The starting design is a 113-residue nanobody modelled against an archaeal ribosomal-protein-alanine N-acetyltransferase, possibly a single domain of that protein.

Target sequence: MIRKAKMQDLEELCRIEKLCFKRERYSKEFIFHLLESPDIYSFVFEENKRIVGSVIISFHRNTARIISIAVHPSHRKKRIGKKLLDSAEEKAKQSNIRSIVLEVSTENKDAVKFYLSNKYKIAGLIKDYYGAGRDAYRMSKKL

Starting nanobody: QVQLVESGGGLVQPGRSLRLSCAASGYDLRFHFAAWYRQAPGKQRELVASILDFGLKLYADSVKGRFTISRDNGKNTVYLQMNSLKPEDTAVYYCNVKRGEYWGQGTQVTVSS

Co-folded model of the target and the binder:
């Protein structure tokens, strides 16, 4: 079940972040800062009263950025990720956002395929985005 | 190798201004989050301001309207302009990039009442 994230979700959001990202996870303090901001929107996928997926997006001018999208490793089905992505895109459309951008590791072929199948396009390559030798694609979708 | 060097701290009277700088080398700030944190003696480190890669700026409530974070991509430098300083702003200020992976050594700001 998709719902808007609440400040009381902070600990579970941090837990999902730690499970999905090793060295490049956001700190609790940064996630708290994001949740406080009126320009940040977050949705969670809740199953059996536990958060198993989340998406955090920022709006700036007419562009949204997916800051974090994560699905618990033991619940990695394309439908949870797609439901989270759809919720983010719907919120962006309601807010008159014209495009969504994100970064994904060039080595994460499954994620790249996932975004391509959702009509995202590769808009650029950012060398060393995740560290030396660890490049990212910048992907975008016009809404 | 990545280095972050903070500068611009000092001792100032309440109501005055300081501008902190964080110069990066070995790391391109154009495409990454950057943030300023601070830690006062005996207190936990707190996030003060952050700037996202396409320019969205976020601030702690305690500094909104007084502090401004900015970035000069040509100089690969992040700034924190601190206006209307108060004694409670006294702390060591740290810049941080890449989701918390890289930190500077900090610069002391002291606002004497």
């Amino acid at each position: 079940m998709i719902r808007k994230a609440k400040m009381q979700d902070l600990e579970e959001l941090c837990r999902i972040e730690k499970l999905c990202f090793k060295r490049e996870r956001y700190s609790k303090e940064f996630i708290f800062h994001l949740l406080e901001s009126p320009d940040i929107y977050s949705f969670v996928f809740e199953e059996n009263k536990r958060i198993v997926g989340s998406v955090i997006i920022s709006f700036h001018r007419n562009t949204a950025r997916i800051i974090s999208i994560a699905v618990h490793p033991s619940h990695r089905k394309k439908r949870i990720g797609k439901k989270l992505l759809d919720s983010a895109e719907e919120k962006a459309k309601q807010s008159n956002i014209r495009s969504i951008v994100l970064e994904v590791s060039t080595e994460n072929k499954d994620a790249v395929k996932f975004y391509l199948s959702n009509k995202y396009k590769i808009a650029g390559l950012i060398k060393d985005y995740y560290g030396a030798g660890r490049d990212a694609y910048r992907m975008s979708k016009k809404l | 190798q990545v280095q972050l060097v903070e500068s611009g701290g000092g001792l100032v009277q309440p109501g005055r201004s300081l501008r902190l700088s964080c110069a990066a080398s070995g790391y391109d700030l154009r495409f990454h989050f950057a943030a300023w944190y601070r830690q006062a003696p005996g207190k936990q480190r707190e996030l003060v301001a952050s700037i996202l890669d396409f320019g969205l700026k976020l601030y702690a409530d305690s500094v909104k309207g007084r502090f401004t974070i900015s970035r000069d991509n040509g100089k690969n430098t992040v700034y924190l302009q601190m206006n209307s300083l108060k004694p409670e702003d006294t702390a060591v200020y740290y810049c941080n990039v890449k989701r918390g992976e890289y930190w500077g050594q900090g610069t002391q700001v002291t606002v004497s009442s």

Residues are numbered sequentially along each chain, not by an antibody scheme. All structures here are predicted, and every binding outcome is computed from them rather than measured.

The nanobody's CDR1 rests on the target's I126 and Y129 through F31 and H32, while its F33 lies against Y26, F30, R65 and I67. Framework residues Y37 and L47 meet the target helix bearing E29, F30 and H33. In CDR2, D53 forms salt bridges with the target's R65 and R138, and F54 and L56 flank its H60. CDR3 reaches the target loops around E24 and Y130 with K98 and R99.

Each candidate is built on the template, the best design so far, and compared with it.

## Candidate 1: positions 31, 53, 54 and 56

F31->D/D53->E/F54->D/L56->R is predicted to destabilize the complex severely. In the template, these positions contact the target's I126 and Y129, its arginines R65 and R138, and its D39 and H60. The candidate trades three hydrophobic side chains for charged ones and lengthens an acid. It cannot be placed reliably on the target, and no single substitution can be blamed.

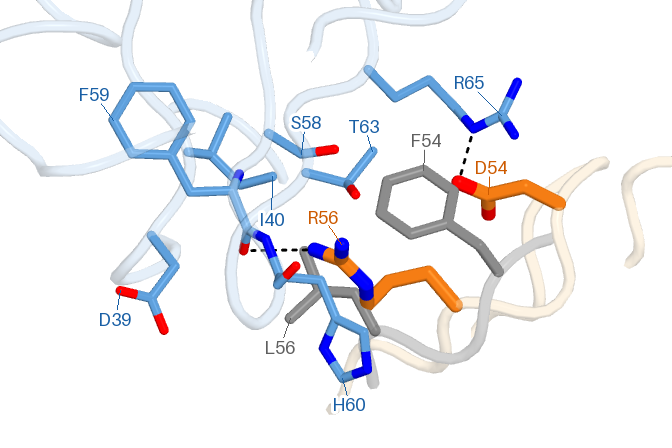
L56->R and F54->D near the target's D39, H60 and R65, with old side chains in gray, new ones in orange and target residues in blue. The close-ups each come from a single predicted structure, whose polar contacts are dashed; the description keeps to bonds found in a majority of the models.

## Candidate 2: position 52

With L52->R, predicted affinity decreases sharply. The CDR2 leucine only grazes the target's F30, S58 and I67, and the arginine variant has no dependable binding geometry. A positive charge probably fits poorly in this largely nonpolar spot, with the target's R65 nearby.

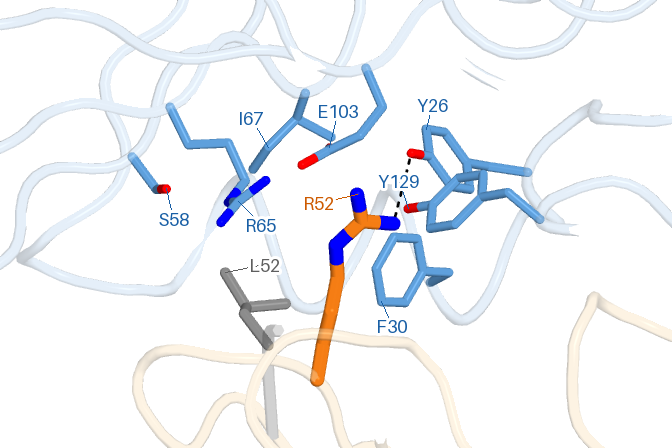
L52->R among the target's F30, S58, R65 and I67.

## Candidate 3: position 55

G55->F is expected to hurt. The CDR2 glycine makes only glancing contact with the target's H60, and with phenylalanine the model finds no convincing placement. The ring may lack room, or the loop may need the backbone angles that glycine allows.

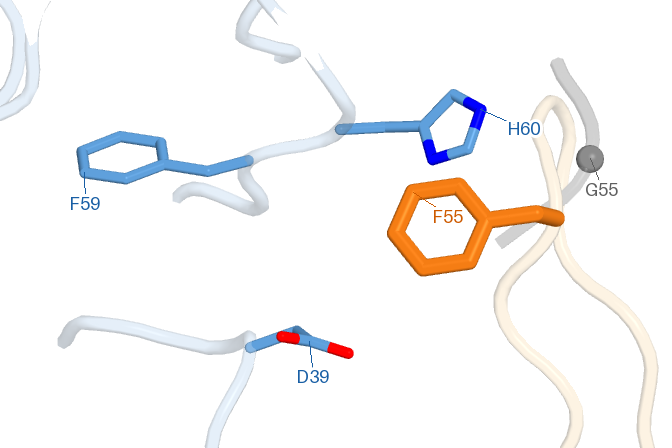
G55->F beside the target's D39, F59 and H60.

## Candidate 4: position 56

L56->N leaves predicted affinity about the same. Leucine packs against the target's D39 and H60, whereas asparagine hydrogen-bonds to D39. The binder's L52 and F54 also pick up contact with the target's I40 and T63, respectively. Polar bonding seems a fair exchange for packing here, and the template keeps leucine.

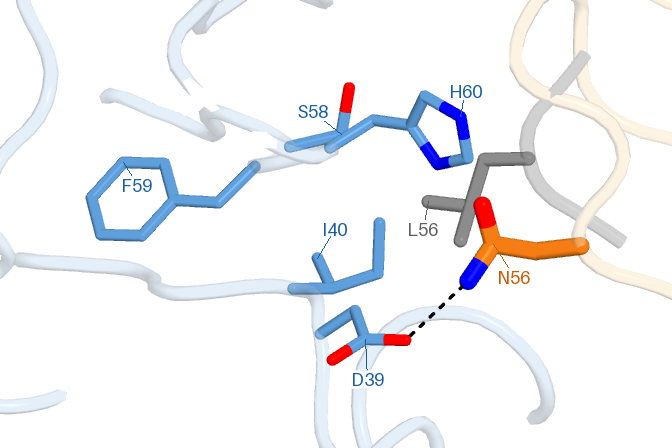
L56->N near the target's D39, I40 and H60.

## Candidate 5: position 98

Predicted affinity increases with K98->I. The CDR3 lysine lies along the target's E24 and Y130 and hydrogen-bonds to the Y130 backbone, but sits close to the like-charged R134. Isoleucine instead packs against the target's Y26 and F30. Covering those rings and removing the repulsion plausibly outweigh the lost bond. This candidate becomes the template.

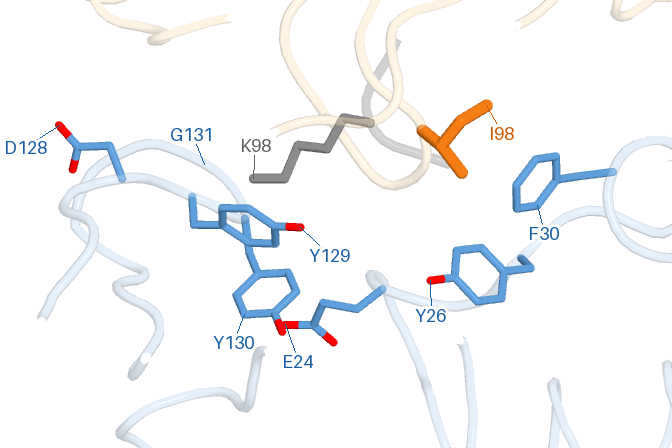
K98->I with the target's E24, Y26, F30 and Y130.

## Candidate 6: positions 54, 98, 99 and 102

F54->Y/I98->L/R99->K/Y102->N makes little difference to predicted affinity. Y54 stays against the target's H60 and R65, exchanges T63 for V101, and adds a backbone hydrogen bond to H60. L98 keeps the target's F30 but loses Y26. K99 preserves the bond to the target's E24 backbone while giving up R25 and Y130, and N102 loses a marginal contact with G131. Gains and losses may cancel, and none of these substitutions is kept.

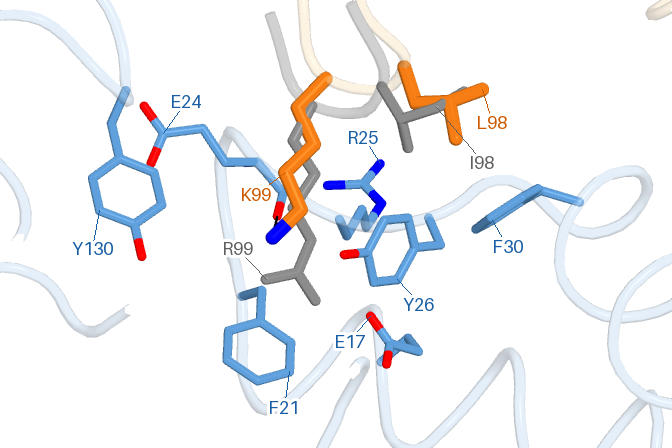
R99->K and I98->L near the target's E24, Y26, F30 and Y130.

## Candidate 7: position 52

L52->A is predicted to destabilize the complex. In this template the leucine packs on the target's F30, while alanine makes no lasting contact. The binder's F33, F54 and L56 also lose packing with the target's R65, T63 and D39, respectively. Position 52 appears to need nonpolar bulk, perhaps partly to brace its neighbours.

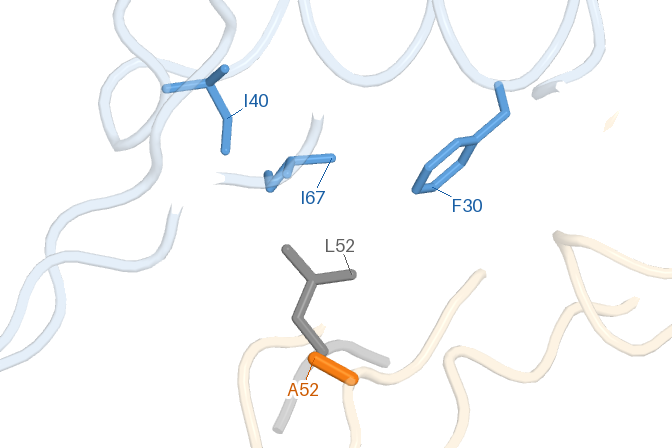
L52->A facing the target's F30, I40 and I67.

## Candidate 8: position 58

Predicted affinity decreases with L58->R. The CDR2 leucine rests on the target's H33. Arginine retains that contact, reaches S37 and P38, and hydrogen-bonds to S37 and the E36 backbone. However, the binder's L47 comes away from the target's E29 and F30, and its F33 from R65. The new bonds may not repay that lost packing, so leucine stays.

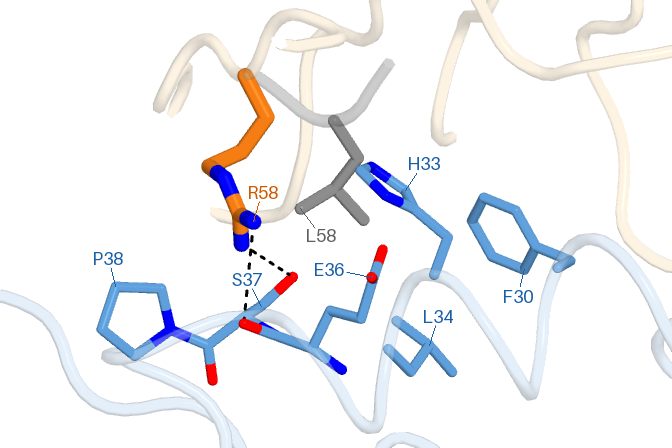
L58->R alongside the target's H33, E36, S37 and P38.

## Candidate 9: position 99

R99->L is expected to help. In this template the CDR3 arginine bonds to the target's E24 backbone and packs along E24, R25, Y26 and Y130, without a salt bridge. Leucine gives up the bond and R25 but keeps the other packing. A likely reading is that it covers the tyrosines without the cost of stripping water from a charge. L99 joins I98 in the template.

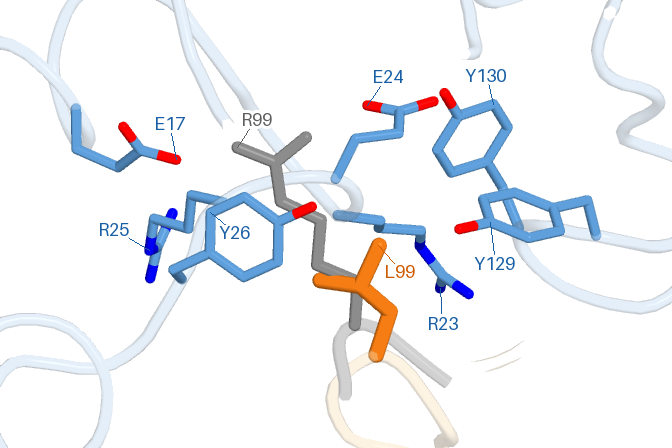
R99->L between the target's E24, R25, Y26 and Y130.

## Candidate 10: positions 52, 54, 56 and 101

A large decrease in predicted affinity follows L52->I/F54->Y/L56->R/E101->S. I52 still meets the target's F30, but Y54 retains only packing on H60, losing T63, R65 and V101. R56 swaps packing on the target's D39 and I40 for a bond to the F59 backbone. S101 cannot keep the salt bridge to the target's R23, and the binder's D53 loses its bridge to R138. The effect cannot be assigned to any one substitution, and the template stands.

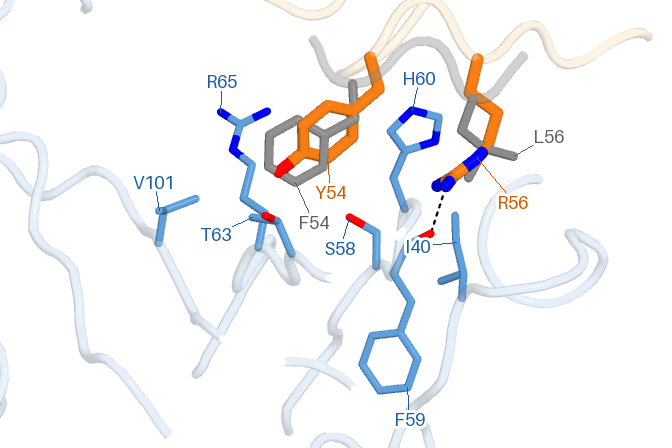
F54->Y and L56->R around the target's I40, F59, H60 and R65.

## Candidate 11: position 101

Predicted affinity holds roughly steady with E101->R. The CDR3 glutamate forms a salt bridge with the target's R23, whereas arginine packs against R23 despite their like charges. Contacts elsewhere shift in both directions. Tolerance of a charge reversal suggests that this bridge contributes little. The template retains glutamate.

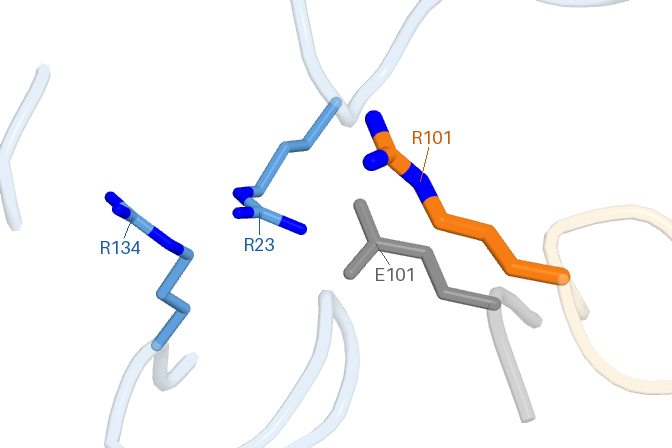
E101->R near the target's R23 and R134.

## Candidate 12: position 52

L52->K is expected to hurt greatly. Leucine sits against the target's F30, and the lysine variant yields no trustworthy arrangement of the complex. This echoes the arginine result and supports the inference that the site disfavors positive charge.

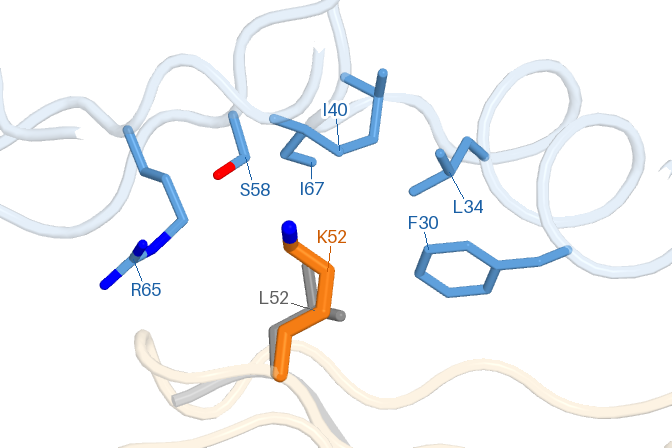
L52->K, overlaid on the template's pose, near the target's F30, R65 and I67.

## Candidate 13: position 50

S50->Y is predicted to destabilize the complex strongly. The CDR2 serine just brushes the target's F30 in this template, while tyrosine packs on both F30 and H33. The added contacts do not explain the loss, though a large ring could crowd the fit against this helix. Serine is retained.

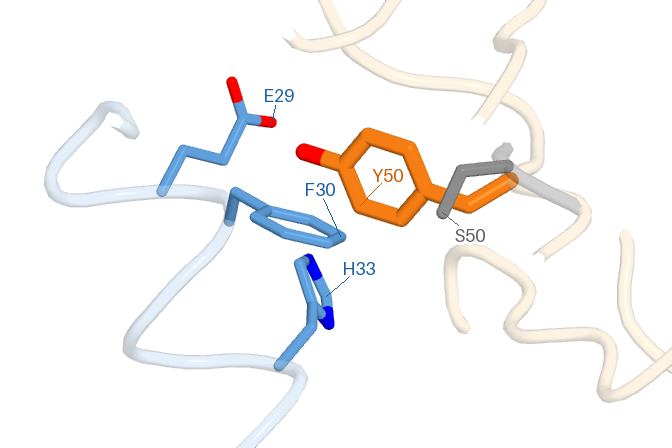
S50->Y against the target's E29, F30 and H33.

## Candidate 14: position 54

F54->D is predicted to stabilize the complex. Phenylalanine packs against the target's H60, T63, R65 and V101, with a backbone hydrogen bond to H60. Aspartate keeps only the packing and bond with H60, so direct contacts do not account for the gain. An acid may suit the positive surroundings of R65, although no salt bridge appears in this model.

D54 enters the template. It was also part of candidate 1, which shows how a group's outcome can hide a useful substitution.

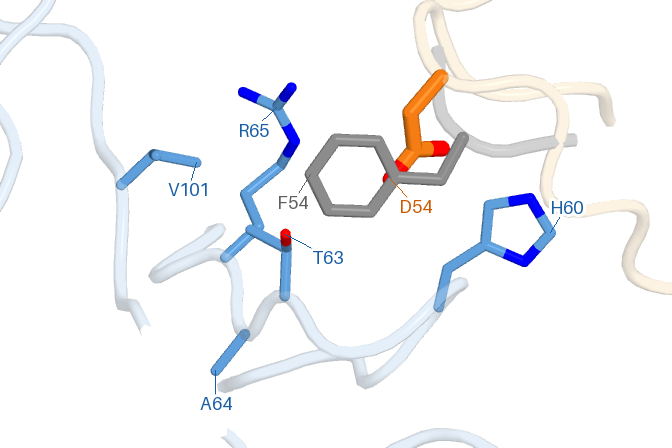
F54->D beside the target's H60, T63, R65 and V101.

## Candidate 15: positions 31, 32, 52 and 100

Predicted affinity increases with F31->G/H32->K/L52->F/G100->T. G31 gives up most of phenylalanine's contact with the target's I126. K32 now covers I126 as well as Y129, histidine's former partner, and bonds to the K127 backbone. F52 packs on the target's F30 and I67, where leucine only skimmed S58 and I67. T100 reaches the target's Y130, whereas glycine had no steady partner.

Elsewhere, the binder's Y27 bonds to the target's D128 backbone, and D54 gains a salt bridge with R65. The four substitutions share the credit and all pass into the template.

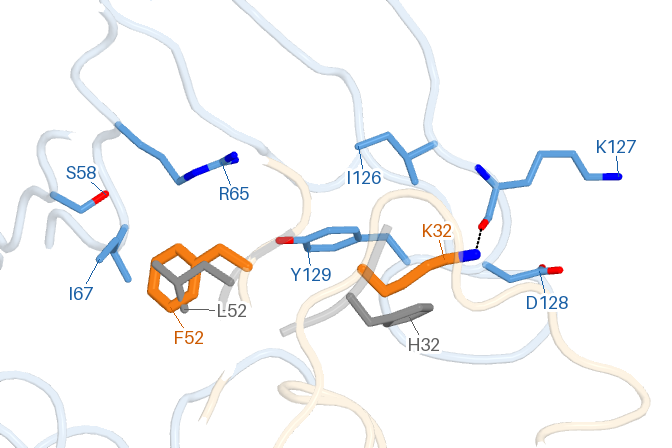
H32->K and L52->F with the target's R65, I67, I126, K127 and Y129.

## Candidate 16: position 56

L56->E is expected to hurt. Leucine packs on the target's D39 and H60. Glutamate keeps H60 and hydrogen-bonds to the target's S58, but loses D39, and the binder's D54 loses its hold on H60. Since neutral asparagine was tolerated earlier, an extra negative charge near the target's D39 and the binder's own acids is a plausible cause. Leucine remains.

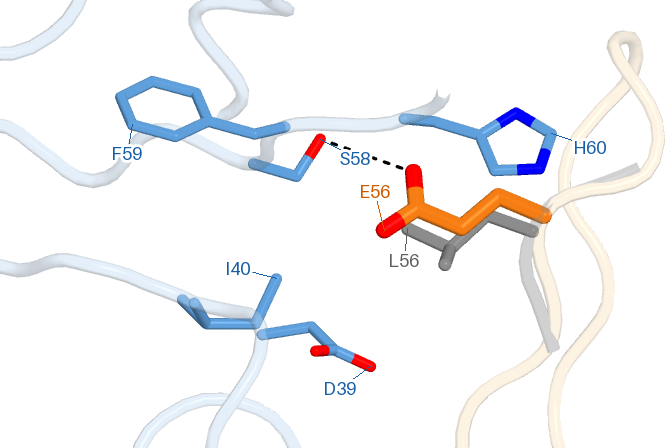
L56->E near the target's D39, S58 and H60.

## What the target favors

The best design is candidate 15, carrying F31->G/H32->K/L52->F/F54->D/K98->I/R99->L/G100->T. Its predicted affinity is far above that of the start, and its interface is modelled with confidence.

Final nanobody: QVQLVESGGGLVQPGRSLRLSCAASGYDLRGKFAAWYRQAPGKQRELVASIFDDGLKLYADSVKGRFTISRDNGKNTVYLQMNSLKPEDTAVYYCNVILTEYWGQGTQVTVSS

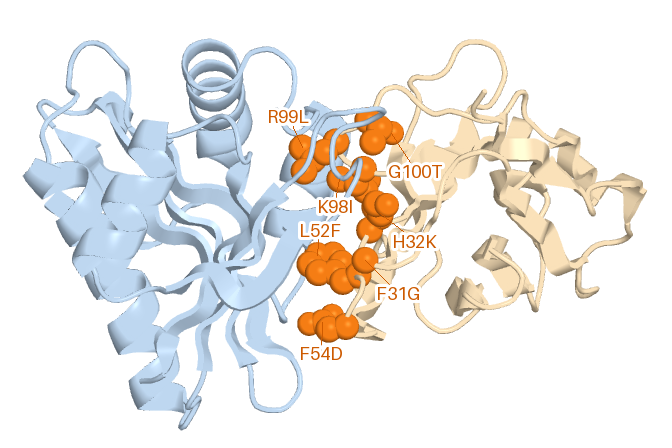
The whole final complex, with the target in pale blue, the binder in pale orange and side chains that differ from the start as orange spheres.

The predictions favor aliphatic side chains at binder positions 98 and 99, against the target's Y26, F30 and Y130. Position 52 appears to want a sizeable hydrophobic residue facing the target's F30 and I67, with phenylalanine supported only as part of a group. The same caveat applies to the binder's K32 on the target's I126–Y129 stretch and T100 on Y130.

Near the target's R65, an acid is favored at position 54, beside D53, which bridges to R65 and R138 but was never varied alone. Along the target helix, the binder's L47 and L58 supply packing and the small S50 bonds to H33. Position 56 accepts leucine or asparagine, and position 101 either charge.

The predictions disfavor positive charge or alanine at binder position 52, large rings at 50 and 55, glutamate at 56, and arginine at 58, even where these add contacts.